Scientist: The target is the immunity protein Imm1 from Actinokineospora alba, and the binder is a nanobody, numbered sequentially along the chain.

Target sequence: MHVLTTTAPFGATLRTTDGGGVASELVVGIHDNRGALYYSDDTGSWYTHGPTPDDHGPVYAEVDFPDHSEIPAADIRAALTEYVHKQARPIGVTWKQDPFAG

Starting nanobody, the first baseline: QVQLQESGGGLVQAGGSLRLSCAASGTVSPLDPMGWYRQAPGKEREFVAAIRGTLATNYADSVKGRFTISRDNAKNTVYLQMNSLKPEDTAVYYCAVNVWRSSSGEETRYWGQGTQVTVSS

Computed backbone of the complex, before any changes:
């Protein structure tokens, strides 16, 4: 997956696999210097939790994220690198649990 | 606009299995939940299972362990694998998607037309 520095919104979905199939999913949205992540695995689901001024669900490339999920794009890039290498939920960002799964 | 088309319903004996499919046409985000509801004659429509992305699932207690929801976002399709079917699972099964647009602040649920599942004893 390529994360582009661009003025246009960008979205992607990354997955890890194990011997039983898909083990985790990371949905990414980026626009300019901001973005958001949604992570899930068999134990739960989480969104990034970012500071104000994002008061309403941010949208990147037609993907709607929950309120207050926007974080700096640099943190997104670091989290993507961590995810690919460690095949686990990135720890370098702040997460809020998605109540949907559970 | 989103249109949903269910398939896979039919008649099966108790203990049997069926797999339902629901294909969405139109724009659906990976984070828009898709799911299944069912309605038996003379009863209210009830929640069965839902999925967000491809891994975040939720099930009604009455189907846990017997039904499995899955999703192929590349095809905008959700599936319901129904095992160990019981006569009380007899119902019209409806596919649904919840589409939320932050720009409008509105959530819209779209429904399919339903597919009949009949489980004989």
């Amino acid at each position: 997956m390529h994360v582009l520095t661009t003025t246009a919104p960008f979205g992607a979905t990354l997955r890890t696999t194990d011997g039983g199939g898909v083990a985790s999913e990371l949905v990414v949205g980026i626009h300019d210097n901001r973005g958001a992540l949604y992570y899930s695995d068999d134990t739960g689901s989480w969104y990034t939790h970012g500071p104000t001024p994002d008061d309403h669900g941010p949208v990147y490339a037609e993907v709607d994220f929950p309120d207050h999920s926007e974080i700096p794009a640099a943190d997104i890039r670091a989290a993507l690198t961590e995810y690919v290498h460690k095949q686990a939920r990135p720890i370098g960002v702040t997460w809020k649990q998605d109540p949907f799964a559970g | 606009q989103v249109q949903l088309q269910e398939s896979g319903g039919g008649l099966v004996q108790a203990g049997g299995s069926l797999r339902l499919s629901c294909a969405a046409s139109g724009t659906v985000s990976p984070l828009d939940p898709m799911g299944w509801y069912r309605q038996a004659p003379g009863k209210e429509r009830e929640f069965v299972a839902a999925i967000r992305g491809t891994l975040a699932t939720n099930y009604a207690d009455s189907v846990k362990g017997r039904f499995t929801i899955s999703r192929d976002n590349a095809k905008n399709t959700v599936y319901l694998q129904m095992n160990s079917l019981k006569p009380e699972d007899t119902a019209v099964y409806y596919c649904a998607v919840n589409v939320w647009r932050s720009s409008s602040g509105e959530e819209t649920r779209y429904w399919g037309q339903g597919t009949q599942v009949t489980v004989s004893s």

Both the structures and the verdicts here are computed: each binding label rests on how a predicted interface scores, not on a measurement. The first variant is T54S, in CDR2. Thr54 hydrogen-bonds to the target's Glu25 through both its backbone and its side chain, and also packs against it. What does the change do?

Colleague: It is computed to be favorable, by a plain margin, so Ser54 joins the baseline. Serine keeps both hydrogen bonds to Glu25 and gives up the packing. The likely reason is that the hydroxyl matters more here than the extra methyl, though the contacts alone don't explain a gain.

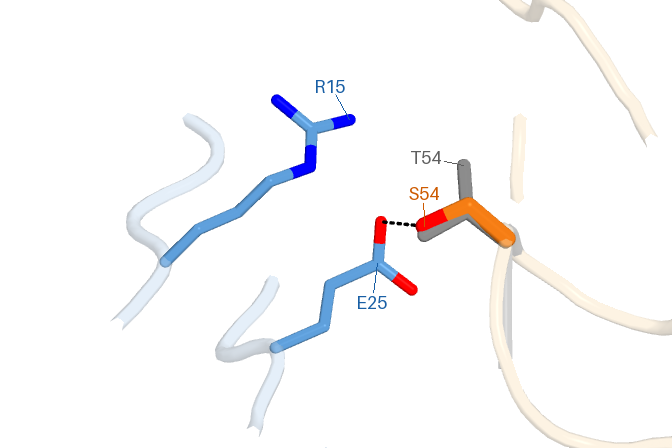
Close-up of T54S, with the old side chain in gray, the new one in orange and the target's Arg15 and Glu25 in blue. These views use one predicted model apiece and draw its polar contacts as dashes; only those that persist from model to model count as bonds in the text.

Scientist: Next is L31I/S54F/S102Y. Leu31, in CDR1, sits among the target's Val27, Tyr38, Tyr47, Val63 and Phe65. Ser54 holds Glu25. Ser102, in CDR3, packs on Gly57, bonds to that residue's backbone through its side chain, and reaches Asp64 through its own backbone.

Colleague: This variant is computed to be strongly unfavorable, and the baseline stays. The model finds no placement it trusts, so there are no new contacts to read. Two large aromatic rings replacing small serines may be too much bulk, but the three changes came together and the blame can't be divided.

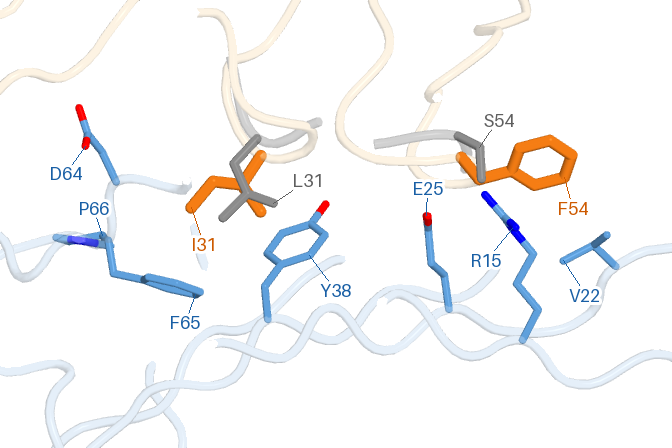
Close-up of L31I and S54F, with the target's Arg15, Val22, Glu25, Tyr38, Asp64, Phe65 and Pro66.

Scientist: Then N58Y, at the end of CDR2. The Asn58 side chain hydrogen-bonds to the backbone of the target's Phe100.

Colleague: Strongly unfavorable, as computed, and Asn58 stays. Again the predicted complex is too uncertain to give contacts. Since this is a single change, the loss belongs to tyrosine itself, and its bulky, rigid ring is the probable culprit.

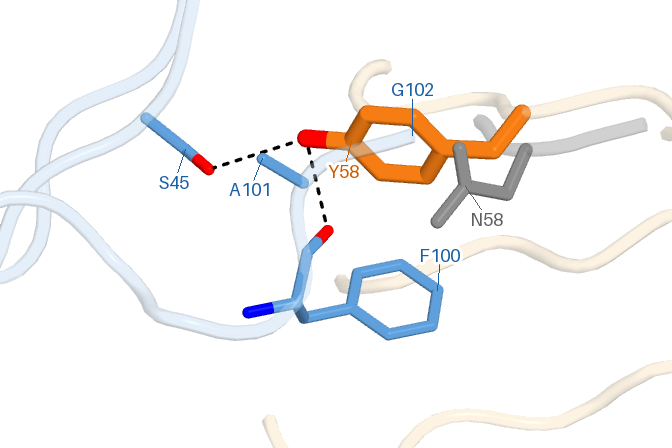
Close-up of N58Y, with the target's Ser45, Phe100, Ala101 and Gly102.

Scientist: What about S102A alone? It removes the hydroxyl that bonds to the Gly57 backbone.

Colleague: That is computed to be neutral, so the baseline keeps Ser102. Ala102 still packs on Gly57, and its backbone still bonds to Asp64; only the side-chain bond is gone. Elsewhere, Ser54 gains a hydrogen bond to the target's Arg15 while Leu55 loses its packing on Glu25. The hydroxyl seems to be worth little here.

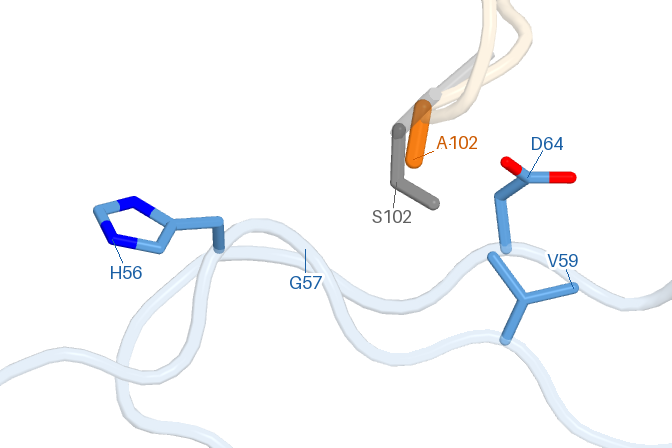
Close-up of S102A, with the target's His56, Gly57, Val59 and Asp64.

Scientist: R52K is the next change, in the middle of CDR2. Arg52 forms a salt bridge with the target's Asp98, hydrogen-bonds to Tyr47, and packs on Tyr38, Asp98 and Phe100.

Colleague: The swap is computed to be favorable, and Lys52 is carried forward. Lysine retains every one of those contacts and adds packing on Tyr47. Keeping the positive charge opposite Asp98 probably lets the exchange work; why lysine should beat arginine is less clear from the contacts.

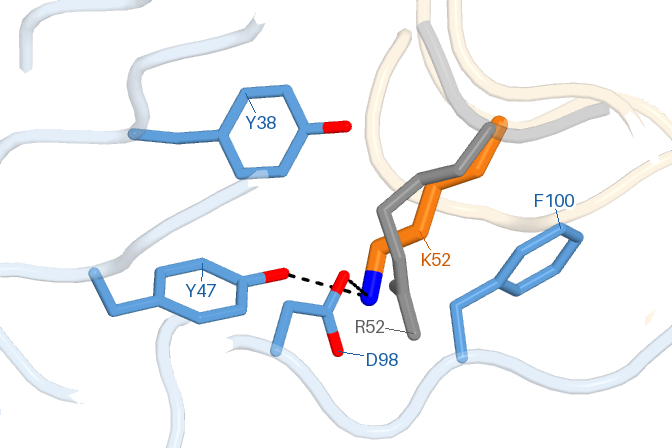
Close-up of R52K, with the target's Tyr38, Tyr47, Asp98 and Phe100.

Scientist: Now S102D. In the updated baseline, Ser102 is modelled packing on the target's Val59.

Colleague: It is computed to be strongly unfavorable, and Ser102 remains. No dependable pose emerges. Aspartate brings a negative charge into a region where the target already has Asp64, so repulsion between like charges is a reasonable inference.

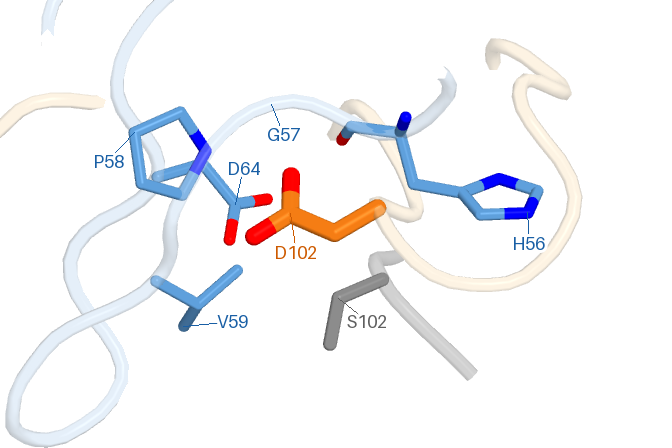
Close-up of S102D, laid onto the earlier design's pose, with the target's His56, Gly57, Pro58, Val59 and Asp64.

Scientist: L31D/P33G/G53V touches two loops. Leu31 still fills its nonpolar site, Pro33 in CDR1 packs on Phe100, and Gly53 in CDR2 only grazes Glu25.

Colleague: Computed as strongly unfavorable, this variant leaves the baseline untouched. The prediction does not commit to a binding arrangement. A charged aspartate suits the greasy surroundings of position 31 poorly, which may be part of the trouble, but the other two changes could contribute as well.

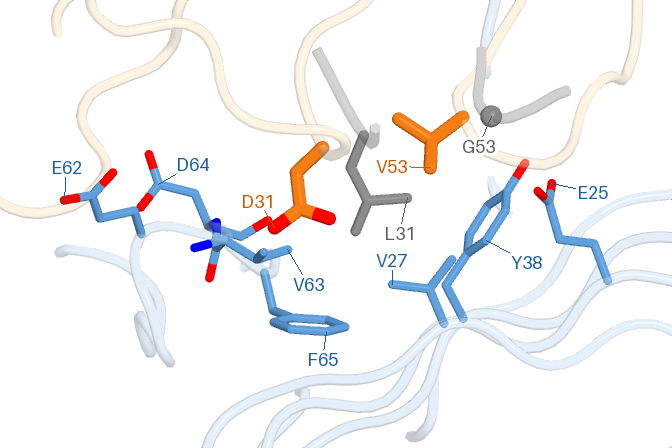
Close-up of L31D and G53V, laid onto the earlier design's pose, with the target's Glu25, Val27, Tyr38, Glu62, Val63, Asp64 and Phe65.

Scientist: And L31R/S54E/L55W? Besides Leu31 and Ser54, this one replaces Leu55, which packs on the target's Val22, Ser24, Glu25 and Ser40.

Colleague: The result is computed to be strongly unfavorable, so none of the three is kept. The pose is unreliable here too. Glu54 would set a negative charge where the serine had been bonding to Glu25, a likely clash of charge, yet nothing separates its effect from those of Arg31 and Trp55.

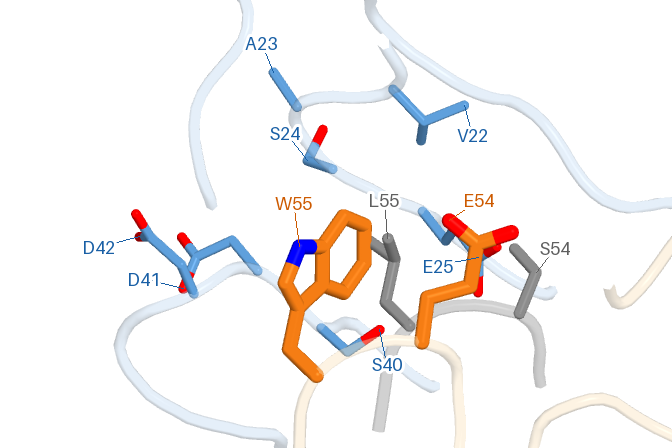
Close-up of L55W and S54E, with the target's Val22, Ala23, Ser24, Glu25, Ser40, Asp41 and Asp42.

Scientist: Back to position 58, with N58K. In the current baseline, Asn58 makes only slight contact with the target's Ala101 and Gly102.

Colleague: This one is computed to be favorable, and Lys58 enters the baseline. Its side chain hydrogen-bonds to the Phe100 backbone and packs on Phe100 as well. A long, flexible chain can plausibly supply both contacts where a rigid tyrosine ring does not fit.

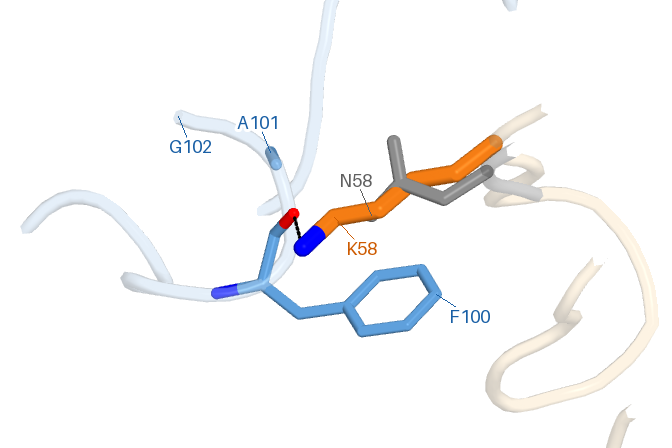
Close-up of N58K, with the target's Phe100, Ala101 and Gly102.

Scientist: S102A comes up once more, on the newer baseline. Ser102 now packs on Gly57 and Asp64, its side chain bonds to Asp64 and to the Gly57 backbone, and its own backbone bonds to Asp64.

Colleague: Computed to be neutral, so serine stays. Alanine keeps the packing and the backbone bond but loses both side-chain bonds, while the binder's Arg101 picks up a salt bridge with Asp64. That new contact may offset the loss.

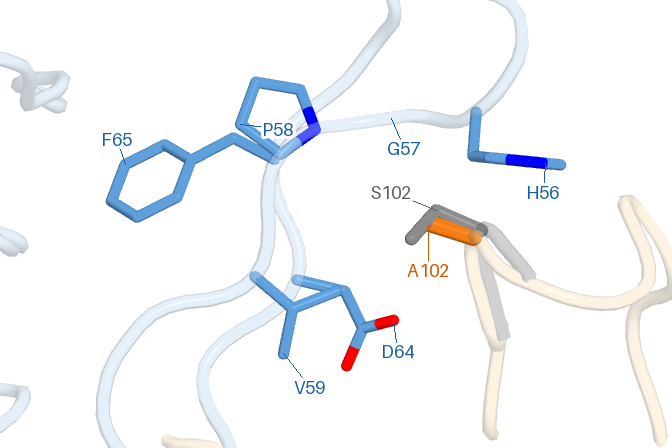
Close-up of S102A on the newer baseline, with the target's His56, Gly57, Pro58, Val59, Asp64 and Phe65.

Scientist: L31Y/G53R/S54G changes Leu31 in its nonpolar site, Gly53 beside Glu25, and Ser54 with its two bonds to Glu25.

Colleague: The variant is computed to be strongly unfavorable, and the baseline holds. There is no trustworthy pose to inspect. Glycine has no side chain with which to replace serine's bond to Glu25, which may hurt, though the three changes can't be told apart.

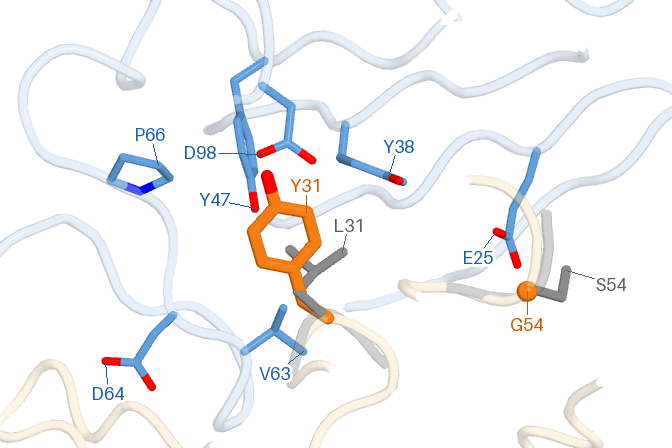
Close-up of L31Y and S54G, laid onto the earlier design's pose, with the target's Glu25, Tyr38, Tyr47, Val63, Asp64, Pro66 and Asp98.

Scientist: D32N/L55I pairs a CDR1 change with one in CDR2. Asp32 has no steady contact with the target, although in the starting design it lies close to Asp64, which has the same charge. Leu55 packs on Val22, Ser24, Glu25 and Ser40.

Colleague: Together they are computed to be favorable, and both are carried forward. Ile55 keeps all of leucine's contacts and adds Asp41; Asn32 still makes no steady contact. Removing a negative charge near an acidic part of the target might help too, but the pair doesn't show which change matters.

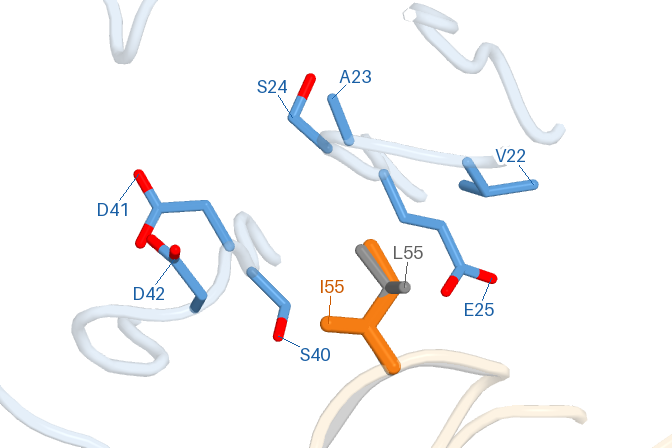
Close-up of L55I, with the target's Val22, Ala23, Ser24, Glu25, Ser40, Asp41 and Asp42.

Scientist: L31A tests position 31 by itself, where leucine packs on Val27, Tyr38, Tyr47, Val63 and Phe65.

Colleague: It is computed to be strongly unfavorable, so Leu31 stays. Alanine only brushes Tyr47 and Asp64. Asn32 and the backbone of Trp100 gain hydrogen bonds to Asp64, but Ser102 loses its packing on Gly57 and its bonds to Asp64. Alanine is probably too small to fill the nonpolar site.

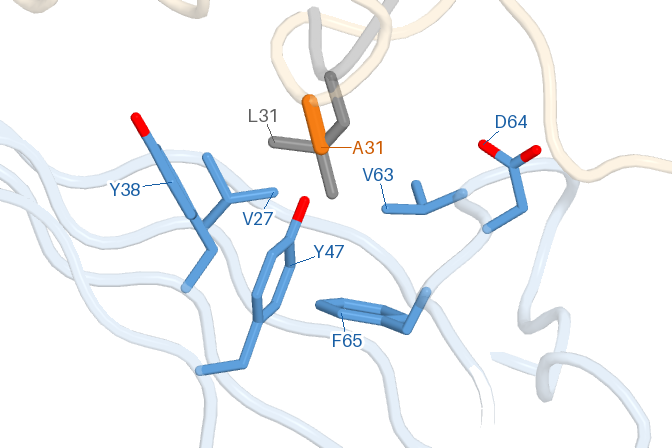
Close-up of L31A, with the target's Val27, Tyr38, Tyr47, Val63, Asp64 and Phe65.

Scientist: K52L/S54H replaces the lysine paired with Asp98 and the serine bonded to Glu25.

Colleague: Strongly unfavorable, by the computation, and neither change is kept. The model gives no firm pose. Leucine cannot form the salt bridge to Asp98, a likely cost, but histidine at 54 may carry some of the blame.

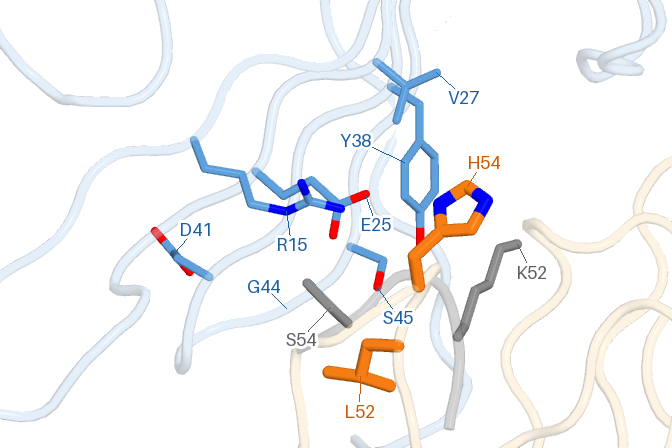
Close-up of K52L and S54H, with the target's Arg15, Glu25, Val27, Tyr38, Asp41, Gly44 and Ser45.

Scientist: In P30H/L31S, Pro30 barely meets the target's Thr13, while Leu31 fills its usual site.

Colleague: The double change is computed to be strongly unfavorable and is dropped. His30 does gain a hydrogen bond and packing on Glu25, but Ser31 hardly reaches Asp64. Trp100 also loses Phe65, and Ser102 loses its backbone bond to Asp64 and its packing there. A short, polar serine likely leaves the nonpolar site empty, as alanine does.

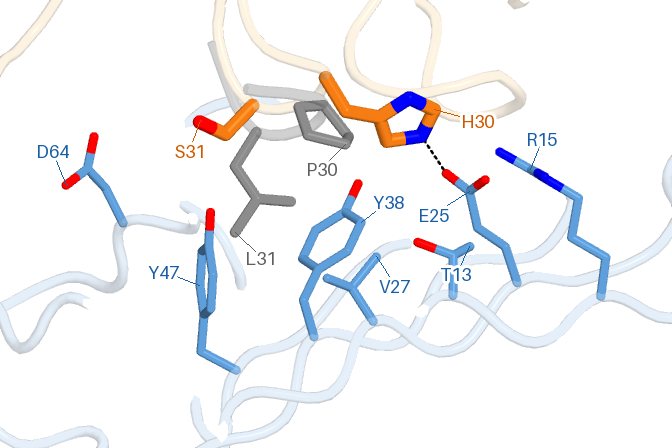
Close-up of L31S and P30H, with the target's Thr13, Arg15, Glu25, Val27, Tyr38, Tyr47 and Asp64.

Scientist: I55A trims the isoleucine that packs on Val22, Ser24, Glu25, Ser40 and Asp41.

Colleague: That is computed to be unfavorable, plainly but not drastically, and Ile55 stays. Alanine packs only on Ser24, and a new hydrogen bond from Ser54 to Arg15 doesn't make up the difference. Lost packing from the smaller side chain is the simplest reading.

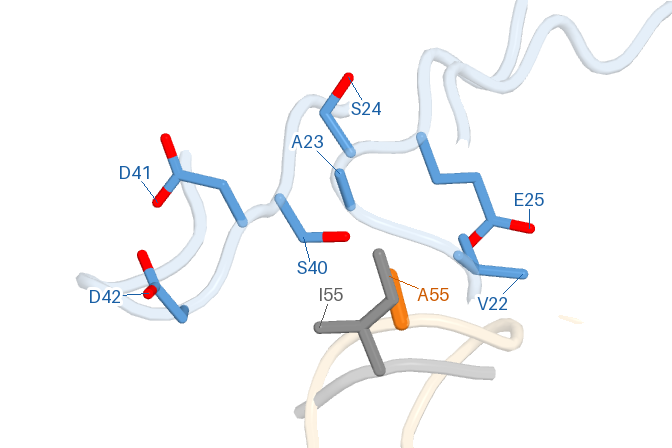
Close-up of I55A, with the target's Val22, Ala23, Ser24, Glu25, Ser40, Asp41 and Asp42.

Scientist: K52F/G53Y puts two aromatics side by side in CDR2, replacing the lysine at Asp98 and the glycine near Glu25.

Colleague: The variant is computed to be strongly unfavorable, and the baseline stands. Phe52 packs on Ser45 and Tyr53 on Glu25 and Val27, but the whole pose shifts. Pro33 gains Asp98, and Tyr37 reaches Phe100; in exchange, Ser29 loses Val63, Leu31 loses Tyr47, and Ser54 loses its backbone bond to Glu25. Losing the charge opposite Asp98 probably matters, though Tyr53 may share the blame.

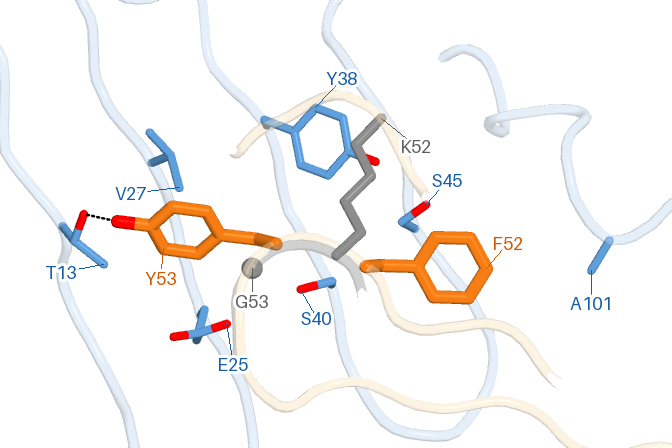
Close-up of K52F and G53Y, with the target's Thr13, Glu25, Val27, Tyr38, Ser40, Ser45 and Ala101.

Scientist: W100Y/S102A/S103L rewrites part of CDR3. Trp100 packs on Asp64, Phe65 and Pro66. Ser102 packs on Gly57 and Asp64, with side-chain bonds to Asp64 and to the backbones of Gly57 and Phe65, plus its own backbone bond to Asp64. Ser103 just touches His56.

Colleague: As a set they are computed to be favorable, and all three enter the baseline. Tyr100 touches Asp64, Phe65, Pro66 and Asp67 lightly. Ala102 packs on Gly57, Pro58 and Asp64 and keeps its backbone bond, and Leu103 now packs on Val59. S102A is neutral alone on two earlier baselines, so the new nonpolar contact from Leu103 is a candidate for the gain, but Tyr100 isn't ruled out.

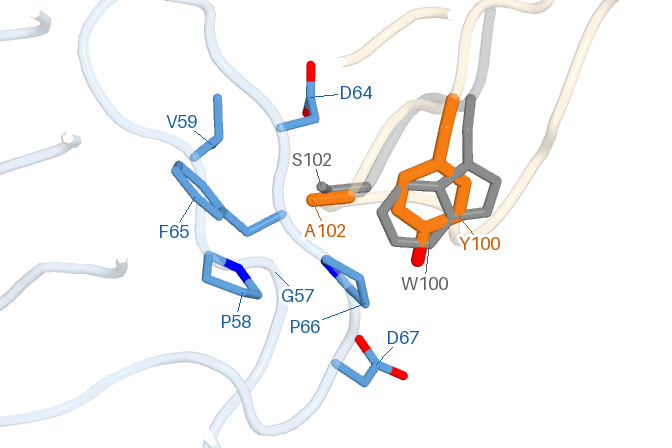
Close-up of S102A and W100Y, with the target's Gly57, Pro58, Val59, Asp64, Phe65, Pro66 and Asp67.

Scientist: G53N/Y100F then changes the glycine that skims Glu25 and the new tyrosine with its light contacts.

Colleague: This is computed to be unfavorable, by a plain margin, and neither change is kept. Asn53 hydrogen-bonds to and packs on Glu25, and the Ile55 backbone also bonds there. Phe100 keeps light contact with Asp64, Phe65 and Pro66. Meanwhile Leu31 loses Tyr47, Lys52 loses its packing on Asp98, and Lys58 loses its bond to the Phe100 backbone. Those losses may outweigh the gains at Glu25, but the two changes aren't separated.

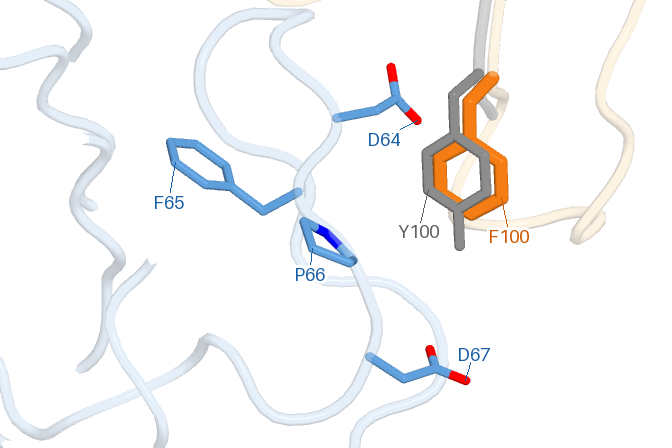
Close-up of Y100F, with the target's Asp64, Phe65, Pro66 and Asp67.

Scientist: Which design comes out best overall?

Colleague: The baseline with W100Y/S102A/S103L. Compared with the start, it also carries T54S, R52K, N58K, D32N and L55I, and it is computed to be strongly favorable against that starting design.

Best design: QVQLQESGGGLVQAGGSLRLSCAASGTVSPLNPMGWYRQAPGKEREFVAAIKGSIATKYADSVKGRFTISRDNAKNTVYLQMNSLKPEDTAVYYCAVNVYRALSGEETRYWGQGTQVTVSS

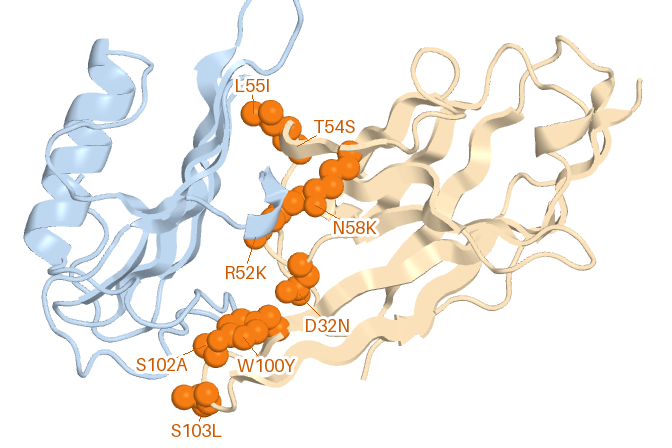
The whole final complex, with the target in pale blue, the binder in pale orange, and the side chains that differ from the start as orange spheres.

Scientist: So what does this target want from a binder?

Colleague: The predictions favor leucine at 31, set among Val27, Tyr38, Tyr47, Val63 and Phe65. Alanine alone fails there, and every variant with isoleucine, serine, tyrosine, aspartate or arginine fares badly too, though always alongside other changes. Position 52 favors a positive charge facing Asp98, with lysine ahead of arginine. Position 58 favors lysine reaching Phe100, not tyrosine.

Scientist: And the rest of the surface?

Colleague: Near Glu25, position 54 favors a small hydroxyl side chain, serine over threonine; larger, charged or absent side chains appear only in failing combinations. Position 55 favors a mid-sized nonpolar side chain, since alanine loses packing. Pro33 and Ala50 add nonpolar contact with Phe100. In CDR3, position 102 favors something small, serine or alanine, while leucine at 103 looks promising against Val59 but is untested alone.

Scientist: What should be avoided?

Colleague: Adding negative charge near Asp64 or Glu25: S102D does badly by itself, and S54E does so in company. Bulk at 58 or 102 also looks risky, with tyrosine at 102 seen only in a combination. Gly53 is best left alone for now, because every variant that changes it loses ground, though never as a single change.